Interviewer: How does a small protein grip an exposed strand, whose backbone needs hydrogen-bond partners, beside a helix that mixes charged and greasy side chains? That is the problem at this site on a peptidase from Chloroflexota.

The target is: MNNILLVGGGEFREECLAMDSYLLESLKKKHPRVAIIPTAAANQRPEKAAENGVRYFDSLGANANPILILNRDQAEDETYFSNIHEADLIYLTGGDPKHLLETLYQTPFMATITESVSKGATLAGSSAGAMVLGSRMRFKKWMPAIGLISNTAVLPHHENSIPETVLSENQSELQSGIKLIGIDSATGVFLGDNGVKIAGKGKAIFYSRSTYKIIESAS

The starting minibinder, of 88 residues, is: SELQEYIDDILFDVDLDFNNPEDANAPIYFARMLSDYDEAKNYKSEVEKLLKDEGYRAKLRIKKLKGKDGLDYYFVIIKVTGPIGDQR

Modelled complex:
Amino acid sequence: MNNILLVGGGEFREECLAMDSYLLESLKKKHPRVAIIPTAAANQRPEKAAENGVRYFDSLGANANPILILNRDQAEDETYFSNIHEADLIYLTGGDPKHLLETLYQTPFMATITESVSKGATLAGSSAGAMVLGSRMRFKKWMPAIGLISNTAVLPHHENSIPETVLSENQSELQSGIKLIGIDSATGVFLGDNGVKIAGKGKAIFYSRSTYKIIESAS
Amino acid sequence: SELQEYIDDILFDVDLDFNNPEDANAPIYFARMLSDYDEAKNYKSEVEKLLKDEGYRAKLRIKKLKGKDGLDYYFVIIKVTGPIGDQR
Repeated sequence: MNNILLVGGGEFREECLAMDSYLLESLKKKHPRVAIIPTAAANQRPEKAAENGVRYFDSLGANANPILILNRDQAEDETYFSNIHEADLIYLTGGDPKHLLETLYQTPFMATITESVSKGATLAGSSAGAMVLGSRMRFKKWMPAIGLISNTAVLPHHENSIPETVLSENQSELQSGIKLIGIDSATGVFLGDNGVKIAGKGKAIFYSRSTYKIIESAS
Repeated sequence: SELQEYIDDILFDVDLDFNNPEDANAPIYFARMLSDYDEAKNYKSEVEKLLKDEGYRAKLRIKKLKGKDGLDYYFVIIKVTGPIGDQR
């Protein structure tokens, strides 16, 4: 599995500094190039969402720029892709997960992201941006997602969830072989060749069949 | 058996996590959902004994919840706080 960061939500805020410091160190670049992709915010203020991410990562010593892919026509037209191949970090913001999925699924833009990750870039997604990277996601109902992460669904904003209830109420998906990853806001699950790491403010909960495991970020 | 596989997975994760010096102080929580109270009691007893025999400090409890199907479910909740003493 390549370098993927799943964030539970609350991106670009002070609470994320511990998580994002670990992230930026992992890129092993003095001034890593960061692409901020606000597609999930397309029907809100996508330019502002990207600007917040750019200012945030620039303040941490990165070289951040927006890539404004806001609809599927743009995700199919390479003239909108900018220099995404040069990014060390590709960051999908939160917002509307169904719109994000419909914009990116089986497009040249998503293929370009996947290729960049296979060549060593890190892909991060927060909230909706994390949800779509799984094989399944729940937005009002269960549906297929992009499938970058096999047999997995991400449950963002997980701080107030009761894990026993999540486990008992999602047995249909869990018994079919889907794993659930519940992730608190301002918390990240790093998926890489050396396994799984948790960093940030809160915890992650891994659900499998009839079990769960809670991992807190370092105290 | 399937029960033994779950226990082996717990022991593997506990051994891996507590042998990492940077993370050695953090507790690890596991839980298993069971539909029968006597099975939950037996599972709790077996896991508690095996963790202690392997040299880990753990606290276990059973939590009961009624599912939306109207049936009772029993969660054996396991908090592992670290090795009891000497290294393994």

Designer: Its first strand pairs with the target's S210 to I214, while neighboring side chains reach the target helix around E164. Every structure and binding effect here is a computed prediction, presumably reasonable but unmeasured. Substitutions are always in the binder, each round is built on and compared with the best design so far, and residues numbered above 88 are the target's.

Interviewer: F75, on the third strand, rests against the target's E164 and L167. How does F75Y alter the interaction?

Designer: The predicted interaction is diminished, so F75 stays. Tyrosine keeps both contacts and adds a hydrogen bond to E164's backbone, which may not repay the cost of stripping water from its hydroxyl.

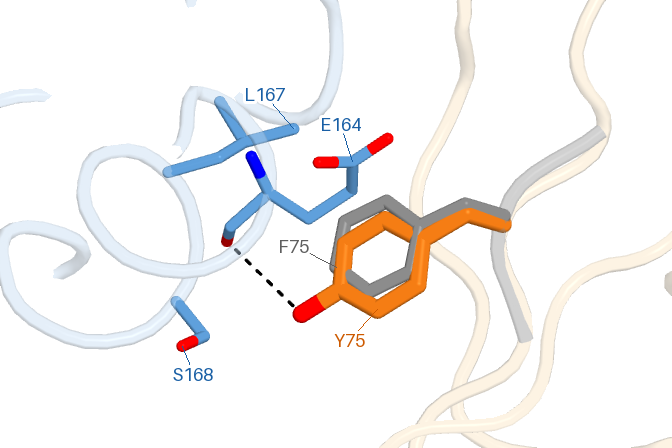
F75Y beside E164, L167 and S168, with the old side chain gray, the new one orange and target residues blue. These views use one predicted model apiece and draw its polar contacts as dashes; a bond that most other predictions lack is treated as absent in the text.

Interviewer: Y6, on the first helix, touches T211, while loop residue D23 has no lasting target contact. Do Y6F and D23T together affect binding?

Designer: They seem to: predicted binding improves, and both carry forward. F6 still meets T211, T23 grazes A218, and the binder's D13 and R32 gain packing against K213 and S210, respectively. The fit may be snugger, but neither substitution can be credited alone.

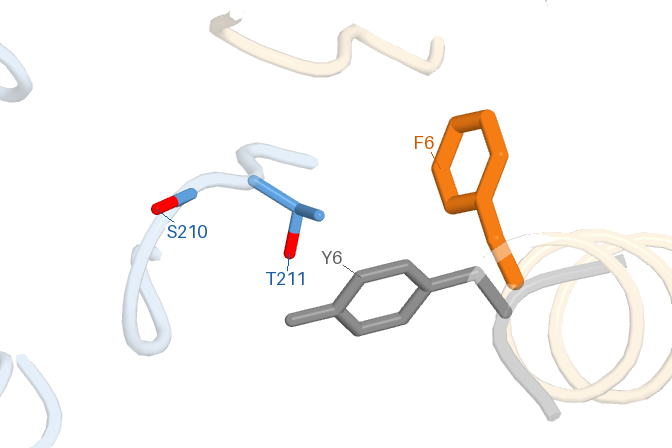
Y6F beside the target's S210 and T211.

Interviewer: M33, on the first strand, nestles among L167, S168, Q171 and S210, also pairing with S210's backbone. K63, on the second, lies against E164 in a salt bridge. How would you classify M33N with K63W?

Designer: Strongly affinity-reducing in the prediction, so both are dropped. No reliable bound arrangement emerges. A shorter polar side chain could leave a hollow, and tryptophan could crowd E164, but their effects are entangled.

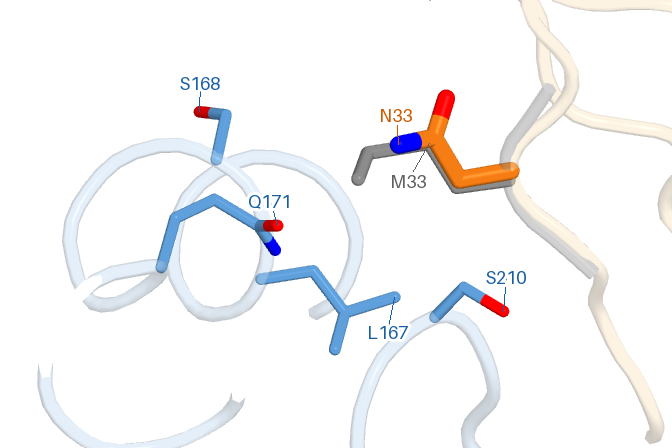
M33N with the target's L167, S168, Q171 and S210.

Interviewer: L50, on the second helix, makes no consistent target contact. Could L50V weaken the interaction?

Designer: Unlikely; it is predicted to strengthen it, and joins the best design so far. Valine also stays off the target, although the binder's I28 now meets K213. A subtle adjustment of the fold is possible, but no direct contact explains the gain.

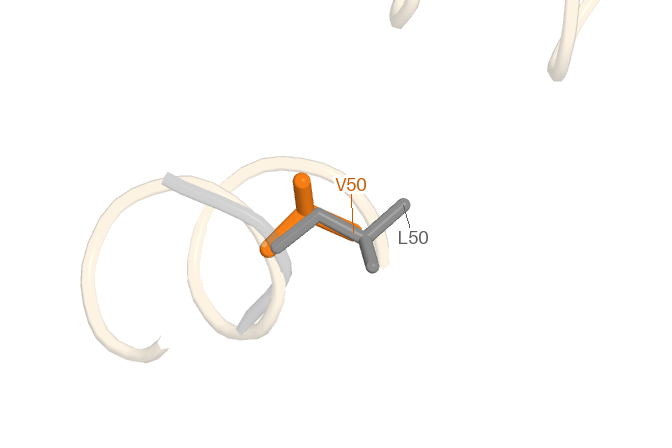
L50V, with no target residue near enough to draw.

Interviewer: A26 sits in a loop without a regular target partner. What does A26K do to the interaction?

Designer: It leaves the modelled interaction essentially unaltered, and A26 remains. Lysine hydrogen-bonds to S217's backbone, but restraining a flexible side chain may cost about what that bond provides.

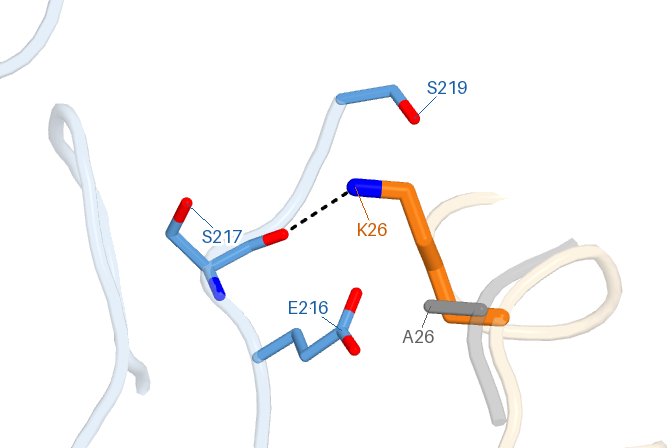
A26K near the target's E216, S217 and S219.

Interviewer: L71, on the third strand, has no persistent target contact. Tell me whether L71D affects binding.

Designer: It doesn't appear to in the prediction, so leucine stays. Aspartate finds no partner either, which probably explains why the new charge matters little.

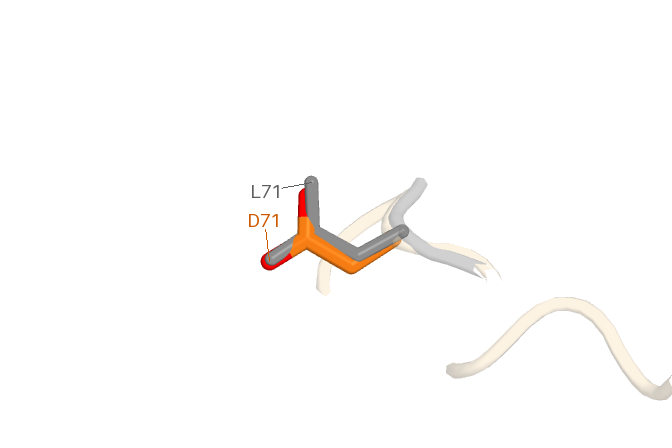
L71D, with no target residue within drawing distance.

Interviewer: R32, on the first strand, leans on S210. Is R32Y affinity-enhancing, affinity-reducing or neutral?

Designer: Neutral, as computed, and it is not kept. Tyrosine covers both S210 and T211, but these small polar residues may offer a ring little reward.

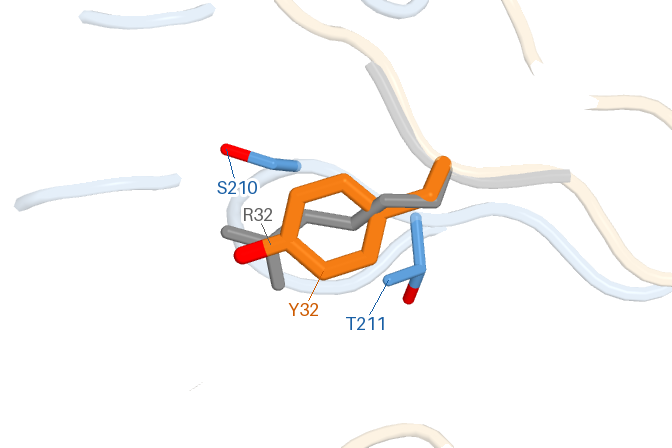
R32Y beside the target's S210 and T211.

Interviewer: On that strand, F30 lies against K213, while A31 touches Y212 and pairs with its backbone. Could F30V with A31L weaken the interaction?

Designer: Yes, the predicted weakening is large, and neither is retained. The variant has no trustworthy placement. Leucine may be too bulky to let the strands meet, and valine may cover K213 poorly; either could be responsible.

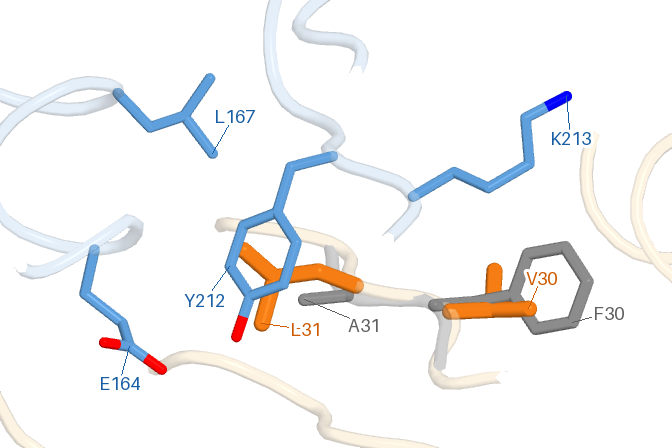
F30V and A31L laid onto the earlier design's pose, with the target's E164, L167, Y212 and K213.

Interviewer: D13, on the first helix, forms a salt bridge with K213, and loop residue E22 forms one with K197. How do D13G and E22P alter the interaction?

Designer: The computed interaction is diminished, so both are discarded. Neither new residue holds the target, and the binder shifts, bringing its F18 against V196 and I215 and its Y73 into a hydrogen bond with Q171. These apparently fail to make up for the lost bridges, though glycine and proline could also disturb the backbone.

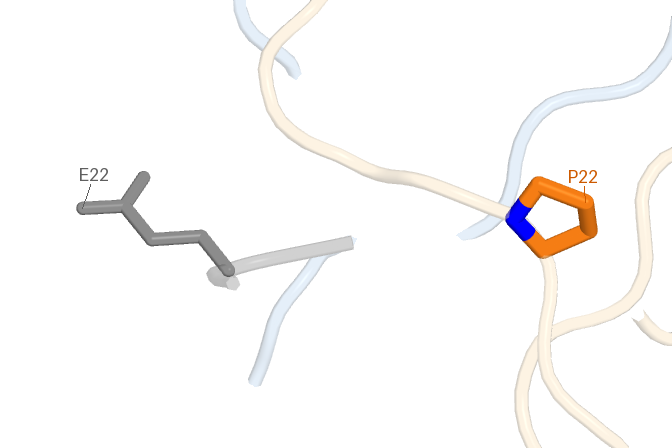
E22P, with the old binder laid onto the new pose and no target residue close enough to draw.

Interviewer: F6 rests on T211. Does F6T affect binding?

Designer: It seems to: predicted binding weakens, and F6 stays. Threonine only brushes T211, and the binder's R32 loses its contact with S210. The position probably needs the reach that phenylalanine and tyrosine share.

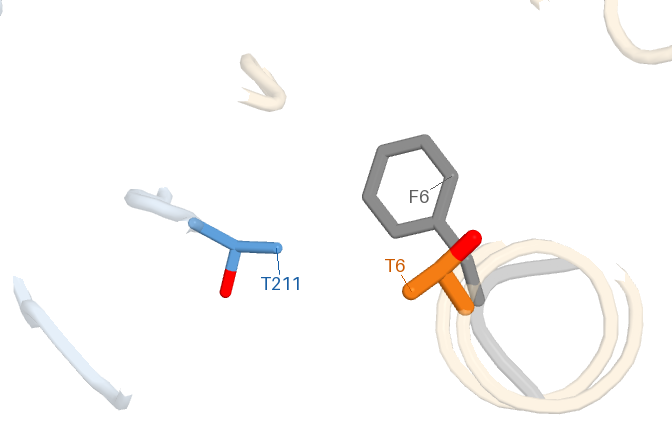
F6T beside the target's T211.

Interviewer: D17, on the first helix, has no stable target contact. How would you classify D17Q?

Designer: Affinity-enhancing by prediction, so it enters the best design so far. Glutamine has no stable partner either, so the contacts don't explain this. Removing a negative charge from an acidic helix might help.

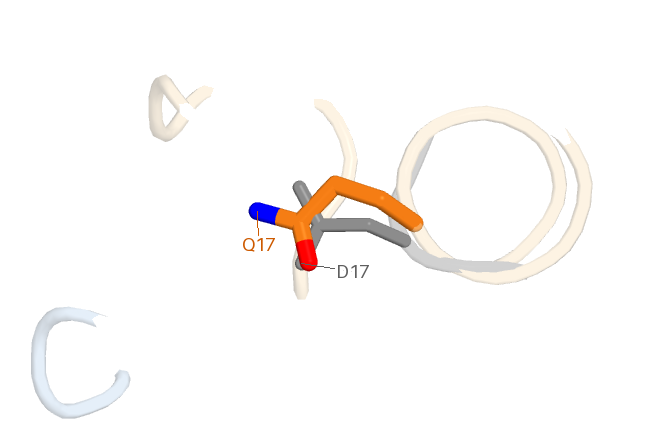
D17Q, with no target residue near enough to show.

Interviewer: Loop residue P27 touches E216, and R32 now lies against S210 and T211. Could P27D with R32S weaken the interaction?

Designer: Unlikely; it is expected to stay similar, and neither is adopted. Aspartate skims I214 and E216, while serine just reaches S210 and T211. Close packing at these positions seems dispensable, unless opposing effects cancel.

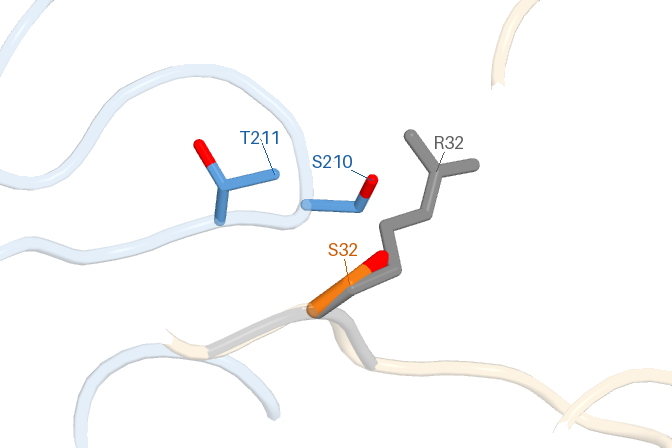
R32S beside the target's S210 and T211.

Interviewer: L65, on the second strand, contacts E164, and R32 still meets S210 and T211. How do R32V and L65K change the interaction?

Designer: They leave the predicted interaction about the same and are not carried forward. Valine touches T211, while lysine lies against T165 and hydrogen-bonds to it. The binder's M33 loses packing against L167 and S210, so gains and losses may balance.

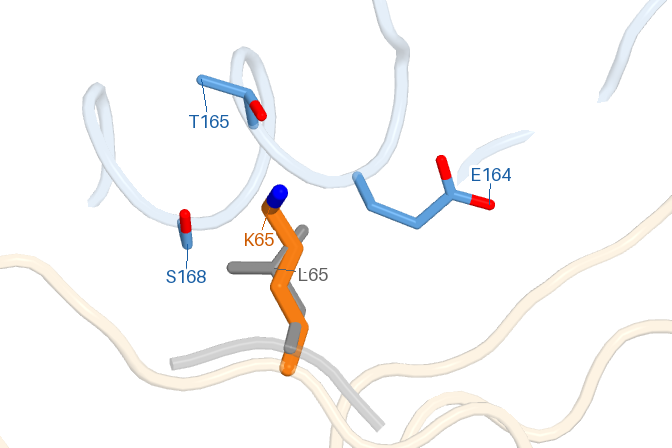
L65K near the target's E164, T165 and S168.

Interviewer: A31 sits against Y212, backbone bonded to backbone, and F75 covers E164 and L167. Do A31R and F75N affect binding?

Designer: They seem to: modelled binding weakens sharply, so both are dropped. There is no dependable pose to inspect. Arginine may not fit alanine's space, and asparagine gives up a broad nonpolar face, but the blame cannot be divided.

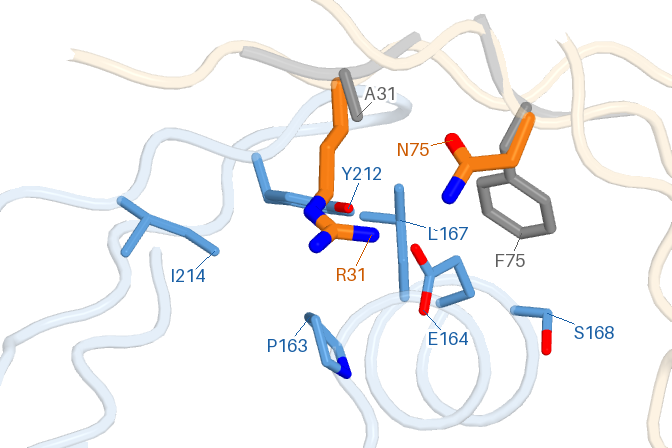
A31R and F75N laid onto the earlier design's pose, with target residues including E164, L167, Y212 and I214.

Interviewer: I84 is a loop residue without a lasting target contact. Which class does I84T fall into?

Designer: Predicted neutral, and I84 remains. Threonine doesn't engage the target either, so the added polarity probably lies outside the interface.

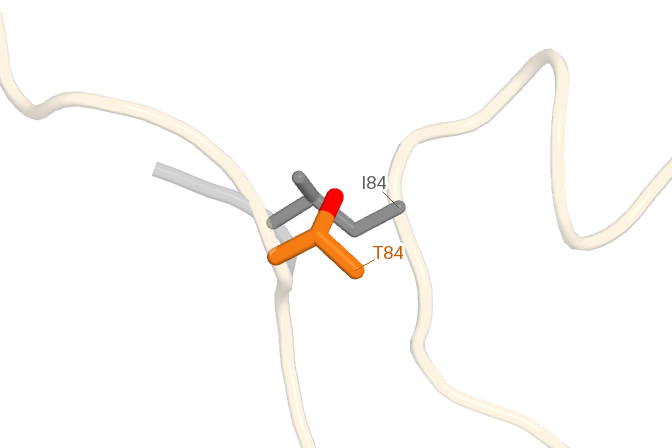
I84T, with no target residue close enough to appear.

Interviewer: K63 lies along E164 and pairs with its charge. Could K63H weaken the interaction?

Designer: Unlikely; computed binding stays similar, and lysine is retained. Histidine keeps the packing against E164 without the salt bridge. That bridge may contribute little because water competes for both charges.

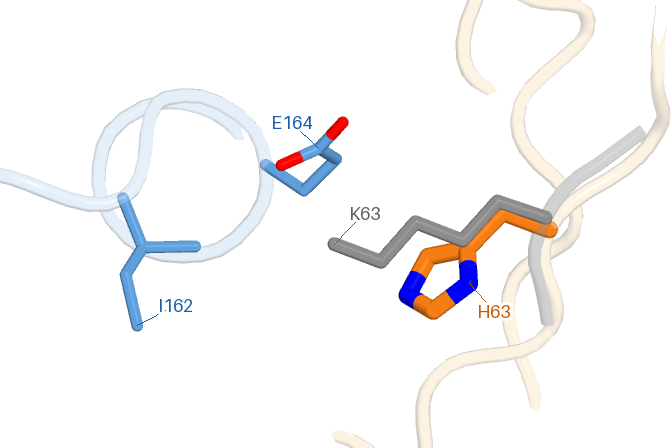
K63H near the target's I162 and E164.

Interviewer: M33 spans L167, S168, Q171 and S210, with its backbone bonded to S210's. How does M33Q alter the interaction?

Designer: The predicted interaction is greatly diminished, so methionine stays. Glutamine preserves the bond and packing at S210 but loses the contacts with the target helix. Since the side chains are similar in length, nonpolar character is probably what matters, consistent with the round containing M33N.

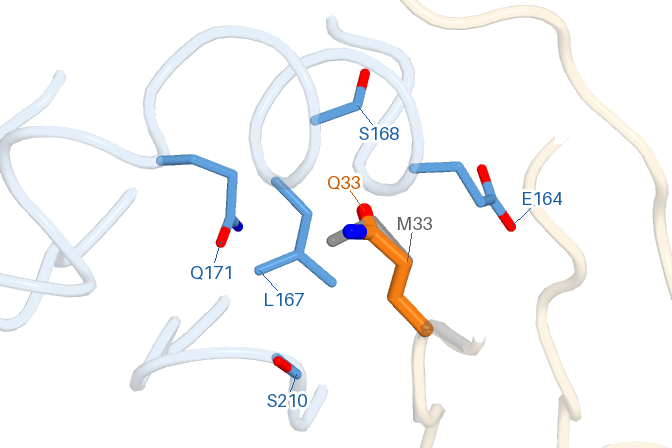
M33Q with the target's E164, L167, S168, Q171 and S210.

Interviewer: Which design comes out best overall?

Designer: The one carrying Y6F, D17Q, D23T and L50V, which is predicted to bind far better than the start: SELQEFIDDILFDVDLQFNNPETANAPIYFARMLSDYDEAKNYKSEVEKVLKDEGYRAKLRIKKLKGKDGLDYYFVIIKVTGPIGDQR

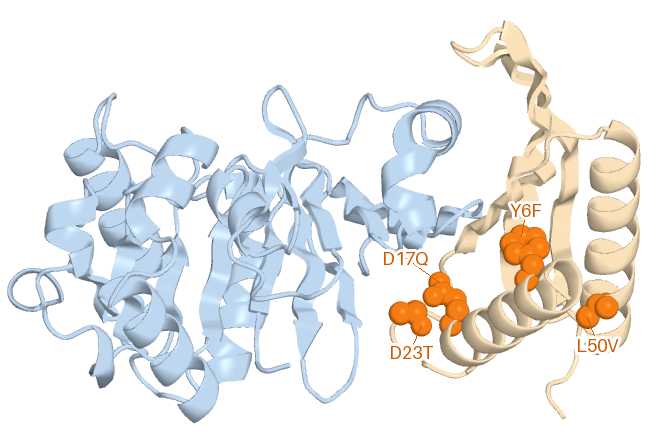
The final complex, with the target pale blue, the binder pale orange and side chains that differ from the start as orange spheres.

Interviewer: What does this target want from a binder?

Designer: The predictions favor a strand whose Y29, A31 and M33 pair with the backbone of the target's I214, Y212 and S210. Around it, they favor nonpolar side chains: methionine at 33 reaching the target helix, phenylalanine rather than tyrosine at 75 against E164 and L167, and an aromatic ring at 6 over T211.

They also support keeping A31 small, F30 aromatic, and D13 and E22 acidic opposite K213 and K197, though that evidence comes from paired substitutions. Position 32 tolerates variety, histidine can serve at 63, and V50 and Q17 appear to help indirectly. The predictions argue against polar replacements at 33 or 75, against shortening the side chain at 6, and against assuming that an extra hydrogen bond will strengthen binding.